One arginine of the target ATPase lies against all three CDR loops of the starting nanobody, a single antibody domain of 115 residues. Each effect on binding described here comes from a calculation and not from an experiment, and the structures are likewise computed.

The target sequence is: MTDPAPLPFLRTTPTPPESPWAPLGSLPLTVLVGVTGVGKSTALQALQEVRPGLRILPDRREVTDAVMIWPLAGGPVTDREQRFRLTAEYRAANPGGMAQALGSLQADTTHWGTSPVFDGLRGLDEVQYAAMTFPAWRFVALGAPDAVRVRRLLGRADAFDRVKGGAPASDVRSSLSAIPGVEAVFSSRELEELAALTAEGHSPAEIVAKARIVVSERRNYDPQAAEAFLRTLPGERALLLDTVALNPAEVAQAVRQWALQSTSPEAQE

The starting nanobody is: QVQLVESGGGLVQAGGSLRLSCAASGFTVSNYWMAWYRQAPGKEREWVAAIYPGGDVTKYADSVKGRFTISRDNAKNTVYLQMNSLKPEDTAVYYCYVYIGGEYWGQGTQVTVSA

Predicted starting complex, target first:
């Protein structure tokens, strides 16, 4: 049977591992923790600067496809609702979620080296499982308030669609209020502030679309709870960064300094 | 097929209690983010409470904190809203909601709180 997983140098086989293969859960790993729009790319670049030859594992979607979707569906799934059901069922049976999926993969250690990076984990359940189950894993957590995340996501779409004469802030405010679950994520004041972004030239449709992304992620993940848990770990296991308090250069410097404080010989490569 | 059927609404005096039920079919309630919303006449639909997948995490609108409790019974595949210390301003049609990569709503159940 051909392995349907498109994960080079990784495998899901039940066969016990033989050298050079080892479970990712048994290997040193640097894990980026955070939801969309918190600045994980800055941290990743900083790690690459102090660890030349550092390898980045397949991303969250690729691991999801290989471990959670393809084994159950017999191939790729593009339908949004079907993908959501398959991943929800996986998490119901596998309480560690992405951390459990990732840690169960066997890795060719000759390819991946001594401390690859995974970008990334998001919620308390995943992070707690990883920290408790995989003692060689270390965490870099980045956080920002959800309203800041919306503004940063708008900046990524900058310049291509500034809408002249956009809808009044009150119309956008009503559209934001219509997002199911929005009040569990944003206060009324924060929604007013987001709606007022039309005065900065942001399109009403884009403001609502980015807010919807943030709300959708918060239906499954509580990043504040994950950060609170990571704060209970020793500093060599977890670095927590507030990306409102720290600019990108400060984030990068903190990551570089933390990465150099390794207690593992593998981190010297 | 996803179906959400609310029940338990009715007429109650201020200070009273009601328990709403949302019987779900076509999915397992513990796997998904589920919520209660309400809509009073002439007003926008508003979020009331949510229960998160897998765990005991619940969240509430400020107007109902301390008075309402969302819970679920996995054996009956049912989500509940226990409403205590009801006020006339709680009068609304209450809707059950689930997010499964898309949105699903129940038909609603009327709650009327008399002064």
């Amino acid at each position: 049977m051909t392995d349907p997983a498109p994960l080079p140098f990784l495998r899901t086989t039940p066969t016990p591992p033989e050298s050079p293969w080892a479970p990712l859960g048994s290997l040193p790993l640097t894990v980026l923790v955070g939801v969309t729009g918190v600045g994980k790319s800055t941290a990743l670049q900083a790690l690459q600067e102090v660890r030349p030859g550092l390898r980045i594992l397949p991303d969250r979607r690729e691991v999801t496809d290989a471990v959670m979707i393809w084994p159950l569906a017999g191939g790729p799934v593009t339908d949004r609702e079907q993908r959501f059901r398959l991943t929800a069922e996986y998490r119901a049976a596998n309480p560690g979620g992405m951390a459990q999926a990732l840690g169960s993969l066997q890795a060719d250690t000759t390819h991946w080296g001594t401390s690859p990076v995974f970008d990334g984990l998001r919620g308390l359940d995943e992070v707690q499982y990883a920290a408790m189950t995989f003692p060689a894993w270390r965490f870099v957590a980045l956080g920002a308030p959800d309203a800041v995340r919306v503004r940063r996501l708008l900046g990524r779409a900058d310049a291509f669609d500034r809408v002249k004469g956009g809808a009044p802030a009150s119309d956008v405010r009503s559209s934001l209020s219509a997002i199911p679950g929005v009040e569990a994520v944003f206060s009324s004041r924060e929604l007013e502030e987001l709606a007022a972004l039309t005065a900065e030239g942001h399109s009403p449709a884009e403001i609502v679309a980015k807010a919807r992304i943030v709300v959708s992620e918060r239906r499954n993940y509580d990043p504040q709870a994950a950060e609170a848990f990571l704060r209970t770990l020793p500093g060599e296991r977890a670095l927590l960064l507030d990306t409102v308090a720290l600019n990108p250069a400060e984030v990068a410097q903190a990551v570089r300094q933390w990465a150099l404080q390794s207690t593992s010989p593998e981190a010297q490569e | 097929q996803v179906q959400l059927v609310e029940s338990g609404g009715g007429l109650v005096q201020a200070g009273g209690s009601l328990r709403l039920s949302c019987a779900a079919s076509g999915f397992t309630v513990s796997n998904y983010w589920m919520a209660w919303y309400r809509q009073a006449p002439g007003k926008e639909r508003e979020w009331v409470a949510a229960i998160y997948p897998g765990g005991d995490v619940t969240k509430y609108a400020d107007s109902v904190k301390g008075r309402f409790t969302i819970s679920r019974d996995n054996a009956k595949n049912t989500v509940y809203l226990q409403m205590n210390s009801l006020k006339p301003e709680d009068t609304a049609v209450y809707y059950c909601y689930v997010y499964i990569g898309g949105e699903y709503w129940g038909q609603g159940t009327q709650v009327t709180v008399s002064a």

Numbering runs sequentially along each chain and follows no antibody scheme. The arginine is target R219, met by nanobody W33, Y52 and Y99. Nearby, a target helix presents E81, F84, R85 and A88 to CDR1 and CDR3, while target P180 to A184 faces the nanobody's framework. Each mutant is made from the best design so far and compared with it.

G101→Y + E103→D is strongly disfavored by the calculation. In CDR3, G101 originally grazes target R80, E81 and F84, and E103 rests on target P180. The mutant cannot be placed reliably on the target. A tyrosine may be too bulky for the glycine's position, but the mutations are not tested separately.

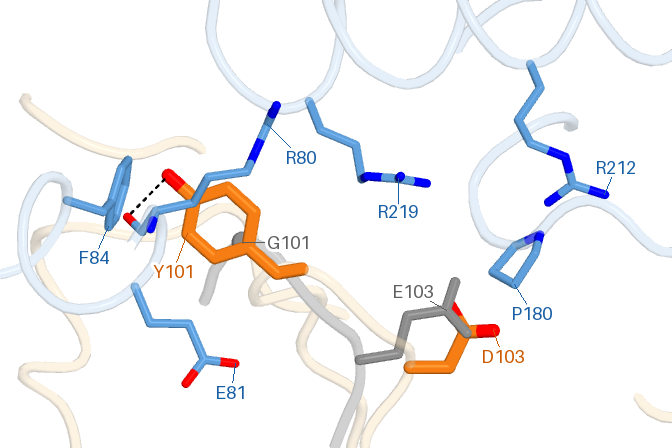
G101→Y + E103→D near target R80, E81, F84 and P180, with old side chains in gray, new ones in orange and target residues in blue. Only one of the repeated predictions is pictured each time, with dashes for its possible hydrogen bonds; only those that persist from model to model count as bonds in the text.

With F27→Y + G101→A, the modelled interaction gets much weaker. F27, in CDR1, has only a marginal contact with target R85, and the mutant's position is uncertain. Each change adds very little bulk, so at least one of these sites may be sensitive to small differences in shape.

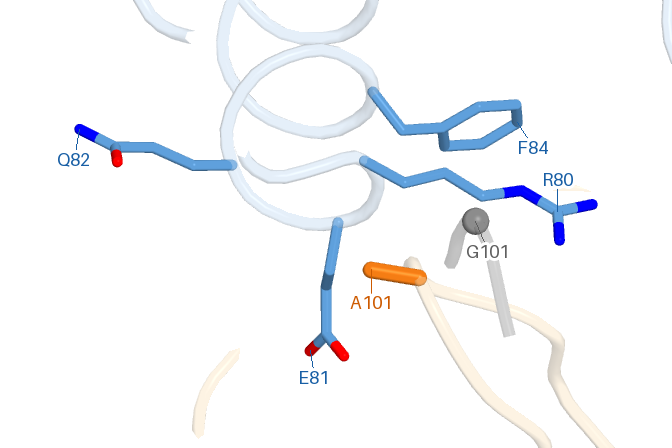
G101→A, laid onto the earlier design's pose, near target R80, E81 and F84.

N31→F is heavily disfavored in the model. This CDR1 asparagine skims target A88, E89 and A92, and with phenylalanine no dependable binding geometry emerges. Such light contacts do not explain so large a loss.

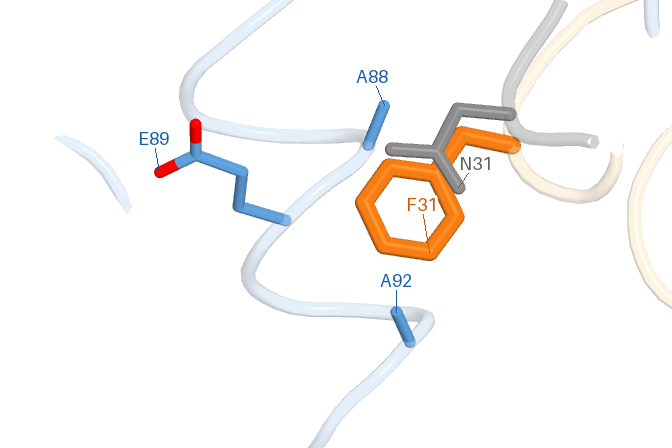
N31→F beside target A88, E89 and A92.

For Y52→T + G101→A, the predicted interaction weakens sharply. The CDR2 tyrosine lies against target R219, and threonine has no comparable flat surface to offer an arginine. That is a plausible cost, but the mutant has no trustworthy placement and the glycine changes too.

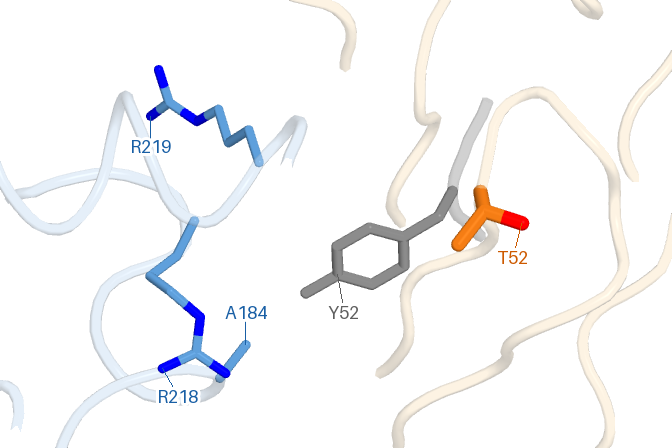
Y52→T, laid onto the earlier design's pose, near target A184, R218 and R219.

G26→D + Y52→W is favored by the calculation and becomes the best design so far. In CDR1, D26 keeps the glycine's backbone hydrogen bond to target R85 and adds a salt bridge with it. W52 retains the contact with target R219, extends its larger ring to A184, and hydrogen bonds to the backbone of R218 and R219. Nanobody K59 also gains a hydrogen bond to the backbone of target A184. Both mutations look useful, though their shares are unknown.

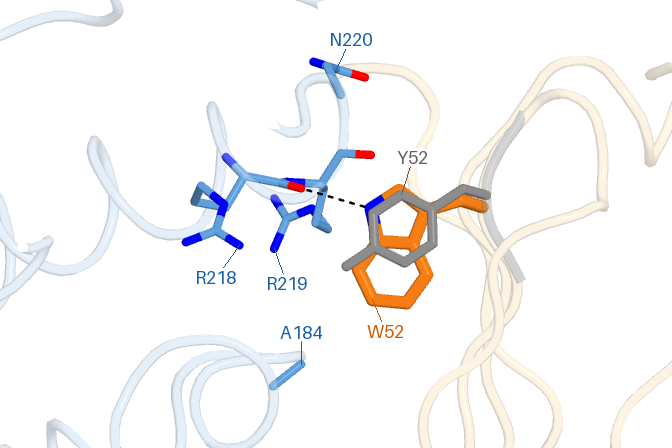
Y52→W among target A184, R218, R219 and N220.

N31→T + E103→M makes the modelled interaction far weaker. Beforehand, N31 is just within reach of target A88 and A92, and E103 lies on target P180. Afterwards the arrangement of the complex is in doubt, so neither the branched threonine nor the loss of negative charge can be singled out.

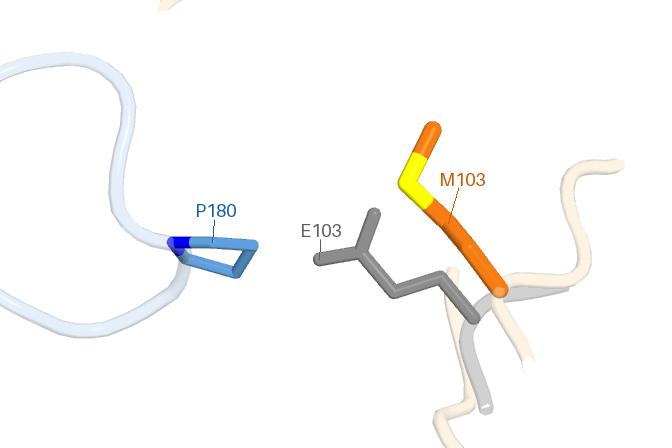
E103→M, laid onto the earlier design's pose, beside target P180.

With I100→T, the modelled interaction gets much stronger, and the mutation is carried forward. The CDR3 isoleucine sits against target E81 and R85, a hydrocarbon between charged side chains. Threonine keeps the branched shape and the contact with R85, while forming a hydrogen bond to E81. Since nothing else is mutated, the gain belongs to this position, probably because a hydroxyl suits the neighboring carboxylate better.

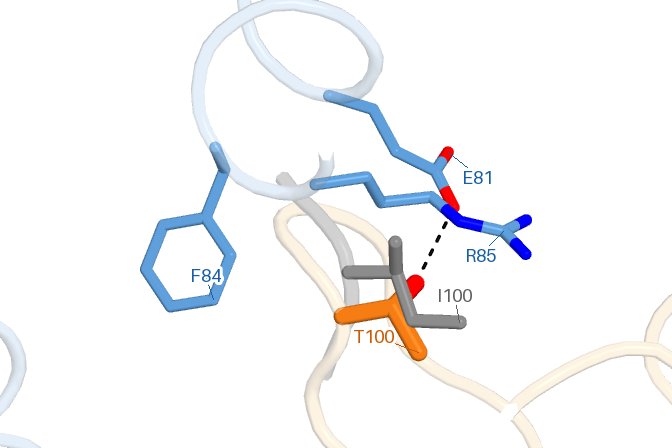
I100→T beside target E81, F84 and R85.

The calculation strongly disfavors E103→Y. The glutamate touches target P180, and although aromatic rings often stack well on proline, the mutant finds no convincing placement. Added bulk, lost charge or both may be responsible.

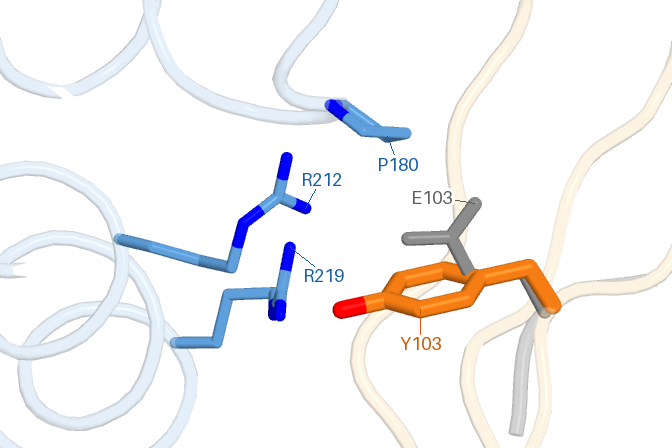
E103→Y, laid onto the earlier design's pose, near target P180, R212 and R219.

P53→I + G101→I greatly weakens the predicted interaction. P53, in CDR2, only brushes target R219 and N220, as G101 does target E81 and F84, and the mutant's orientation is unresolved. Proline and glycine both have unusual backbone preferences, so replacing them may disturb the loops themselves.

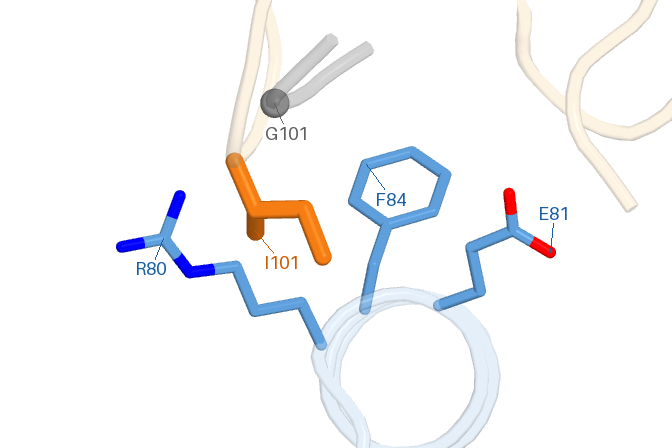
G101→I near target R80, E81 and F84.

G102→A + E103→D is favored in the model, and both mutations are kept. Alanine turns a glancing contact with target E81 into real packing. The shorter aspartate stays negatively charged but only skirts target P180 and R219, while nanobody Y97 gains a hydrogen bond to R219. Neither mutation can claim the gain alone. The presence of D103 here does suggest that G101→Y was the main difficulty in the first mutant.

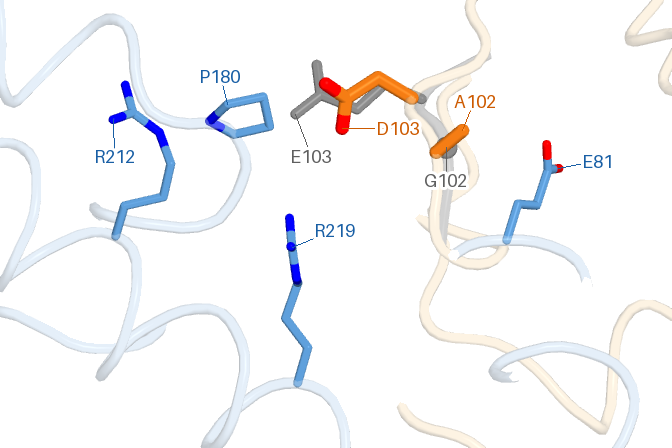
G102→A + E103→D near target E81, P180, R212 and R219.

Under Y97→F + Y104→S, the modelled interaction gets weaker. Phenylalanine preserves the packing on target P180 but lacks the hydroxyl that bonds to target R219. Y104, at the end of CDR3, both lies against target E81 and hydrogen bonds to it, whereas serine makes no lasting contact. Either loss could account for the result.

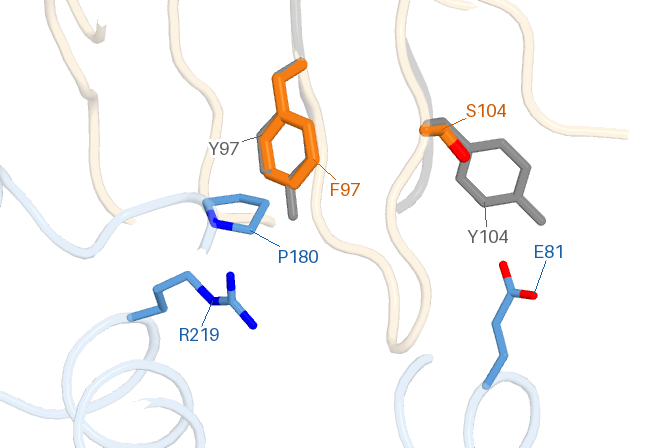
Y97→F + Y104→S near target E81, P180 and R219.

D26→G + Y99→Q is markedly disfavored by the calculation. The restored glycine loses both the salt bridge and the backbone hydrogen bond to target R85. Y99 spans target F84 and R219, but glutamine reaches only the arginine. The loosening spreads, as nanobody Y32 and T100 come away from R85 and Y97 loses its bond to R219.

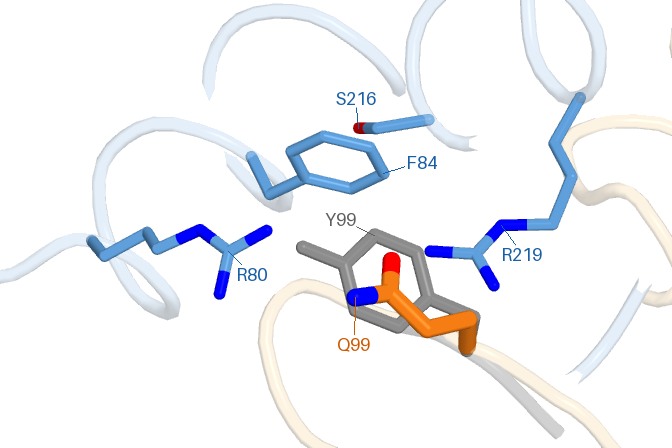
Y99→Q among target R80, F84, S216 and R219.

Y32→F + Y104→L leaves the modelled interaction much weaker. In CDR1, F32 still covers target F84 and A88 but no longer R85, and leucine fails to hold target E81. Nanobody D26 also loses its salt bridge, and new packing between N31 and target A88 does not compensate. Purely hydrophobic replacements appear ill suited to this charged stretch of helix.

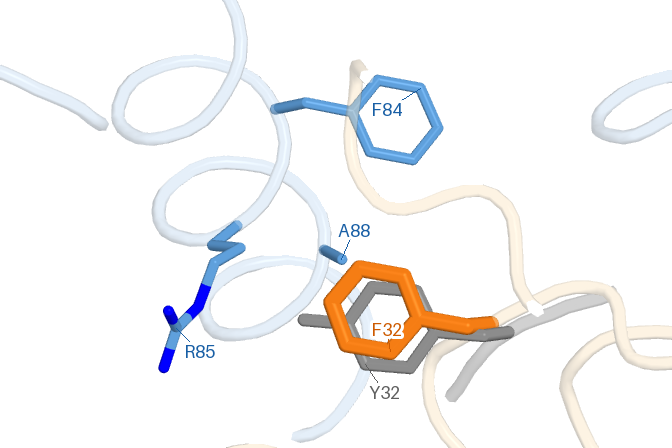
Y32→F beside target F84, R85 and A88.

T100→A is disfavored by the calculation. Alanine gives up the hydrogen bond to target E81 and the packing on R85, leaving only faint contacts, although nanobody K59 now rests on target A184. Taken with the isoleucine comparison, this suggests that threonine's advantage lies in its hydroxyl and shape rather than in smallness alone.

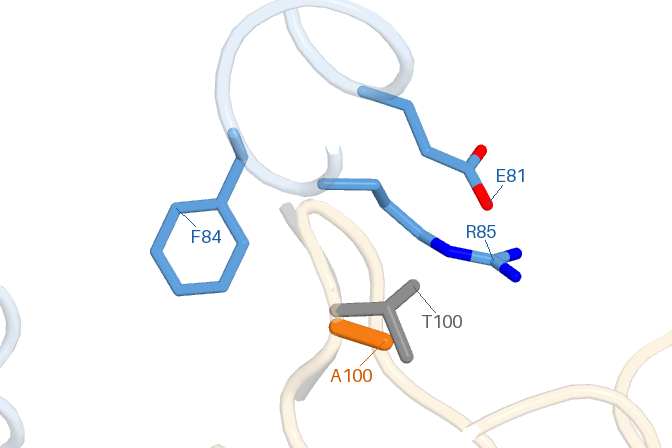
T100→A beside target E81, F84 and R85.

With Y32→D + Y99→T, the predicted interaction falls off steeply. Both tyrosines flank target F84, with Y32 also reaching R85 and A88, and Y99 reaching R219. Without them, the nanobody cannot be positioned with confidence, plausibly because short polar residues cannot replace their aromatic surface.

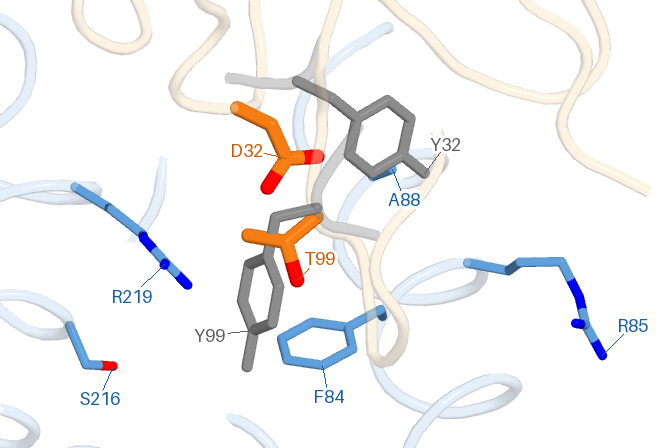
Y32→D + Y99→T near target F84, R85, A88, S216 and R219.

The calculation weighs heavily against F27→M + Y104→N. Methionine loses the phenylalanine's slight contact with target R85. Asparagine can donate a hydrogen bond, yet it hardly reaches target E81, so length may matter as well as polarity. Y104 is never mutated alone, however, and its part remains an inference.

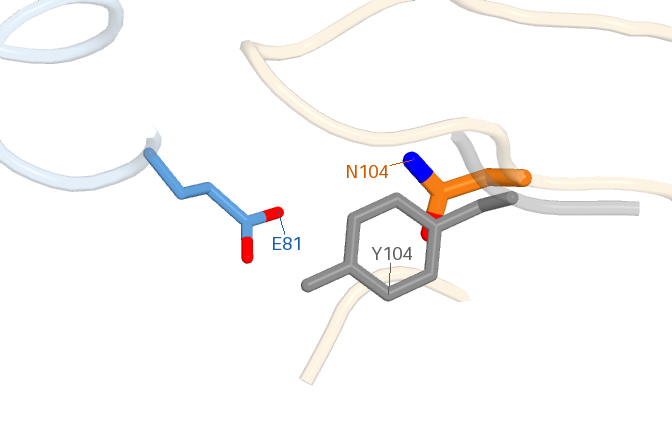
Y104→N beside target E81.

F27→W makes the modelled interaction weaker. Tryptophan has no persistent target contact, and the adjacent D26 loses its salt bridge and backbone hydrogen bond to target R85, while nanobody K59 gains packing on target A184. F27 may therefore serve mainly to hold CDR1 in shape.

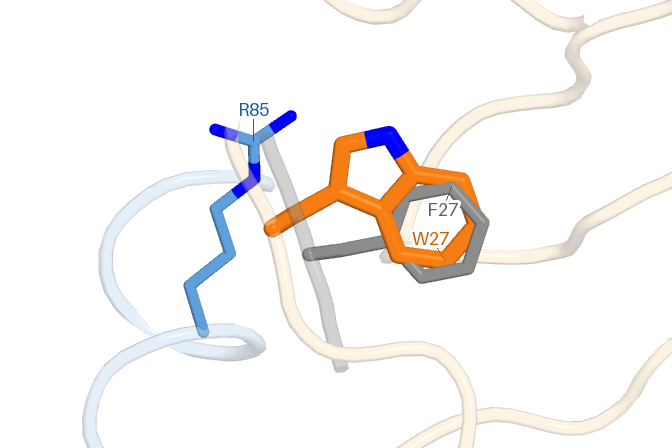
F27→W near target R85.

The best design overall carries G26→D + Y52→W + I100→T + G102→A + E103→D. It is strongly favored over the starting nanobody by the calculation, and its interface is predicted with confidence.

Its sequence is: QVQLVESGGGLVQAGGSLRLSCAASDFTVSNYWMAWYRQAPGKEREWVAAIWPGGDVTKYADSVKGRFTISRDNAKNTVYLQMNSLKPEDTAVYYCYVYTGADYWGQGTQVTVSA

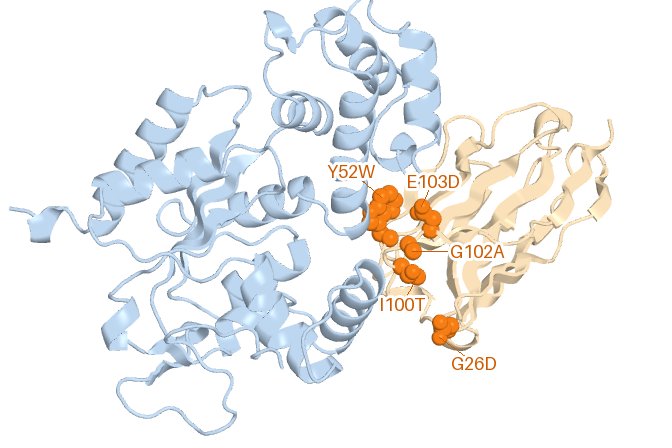
The final complex, with the target in pale blue, the nanobody in pale orange and the side chains that differ from the start as orange spheres.

The predictions favor a binder that meets this target's charged helix with polar partners and its other surfaces with aromatic rings. Target E81 is best served by hydroxyls from T100, the clearest single gain, and Y104, with a small A102 alongside. Target R85 pairs with an acidic D26, and target F84 with Y32 and Y99. Around target R219, the favored arrangement is an aromatic enclosure of W33, W52, Y97 and Y99, with Y97 also lying on target P180. Framework Y37 and W47, never varied, meet target G181 and the E183 and A184 pair, respectively.

The calculations argue against shrinking the interface tyrosines or removing their hydroxyls, and against bulky, uncharged residues at binder position 103. They also favor leaving the nanobody's F27, N31, P53 and G101 alone. These residues make little contact with the target, yet every mutant that alters one is disfavored, although often in company with another mutation.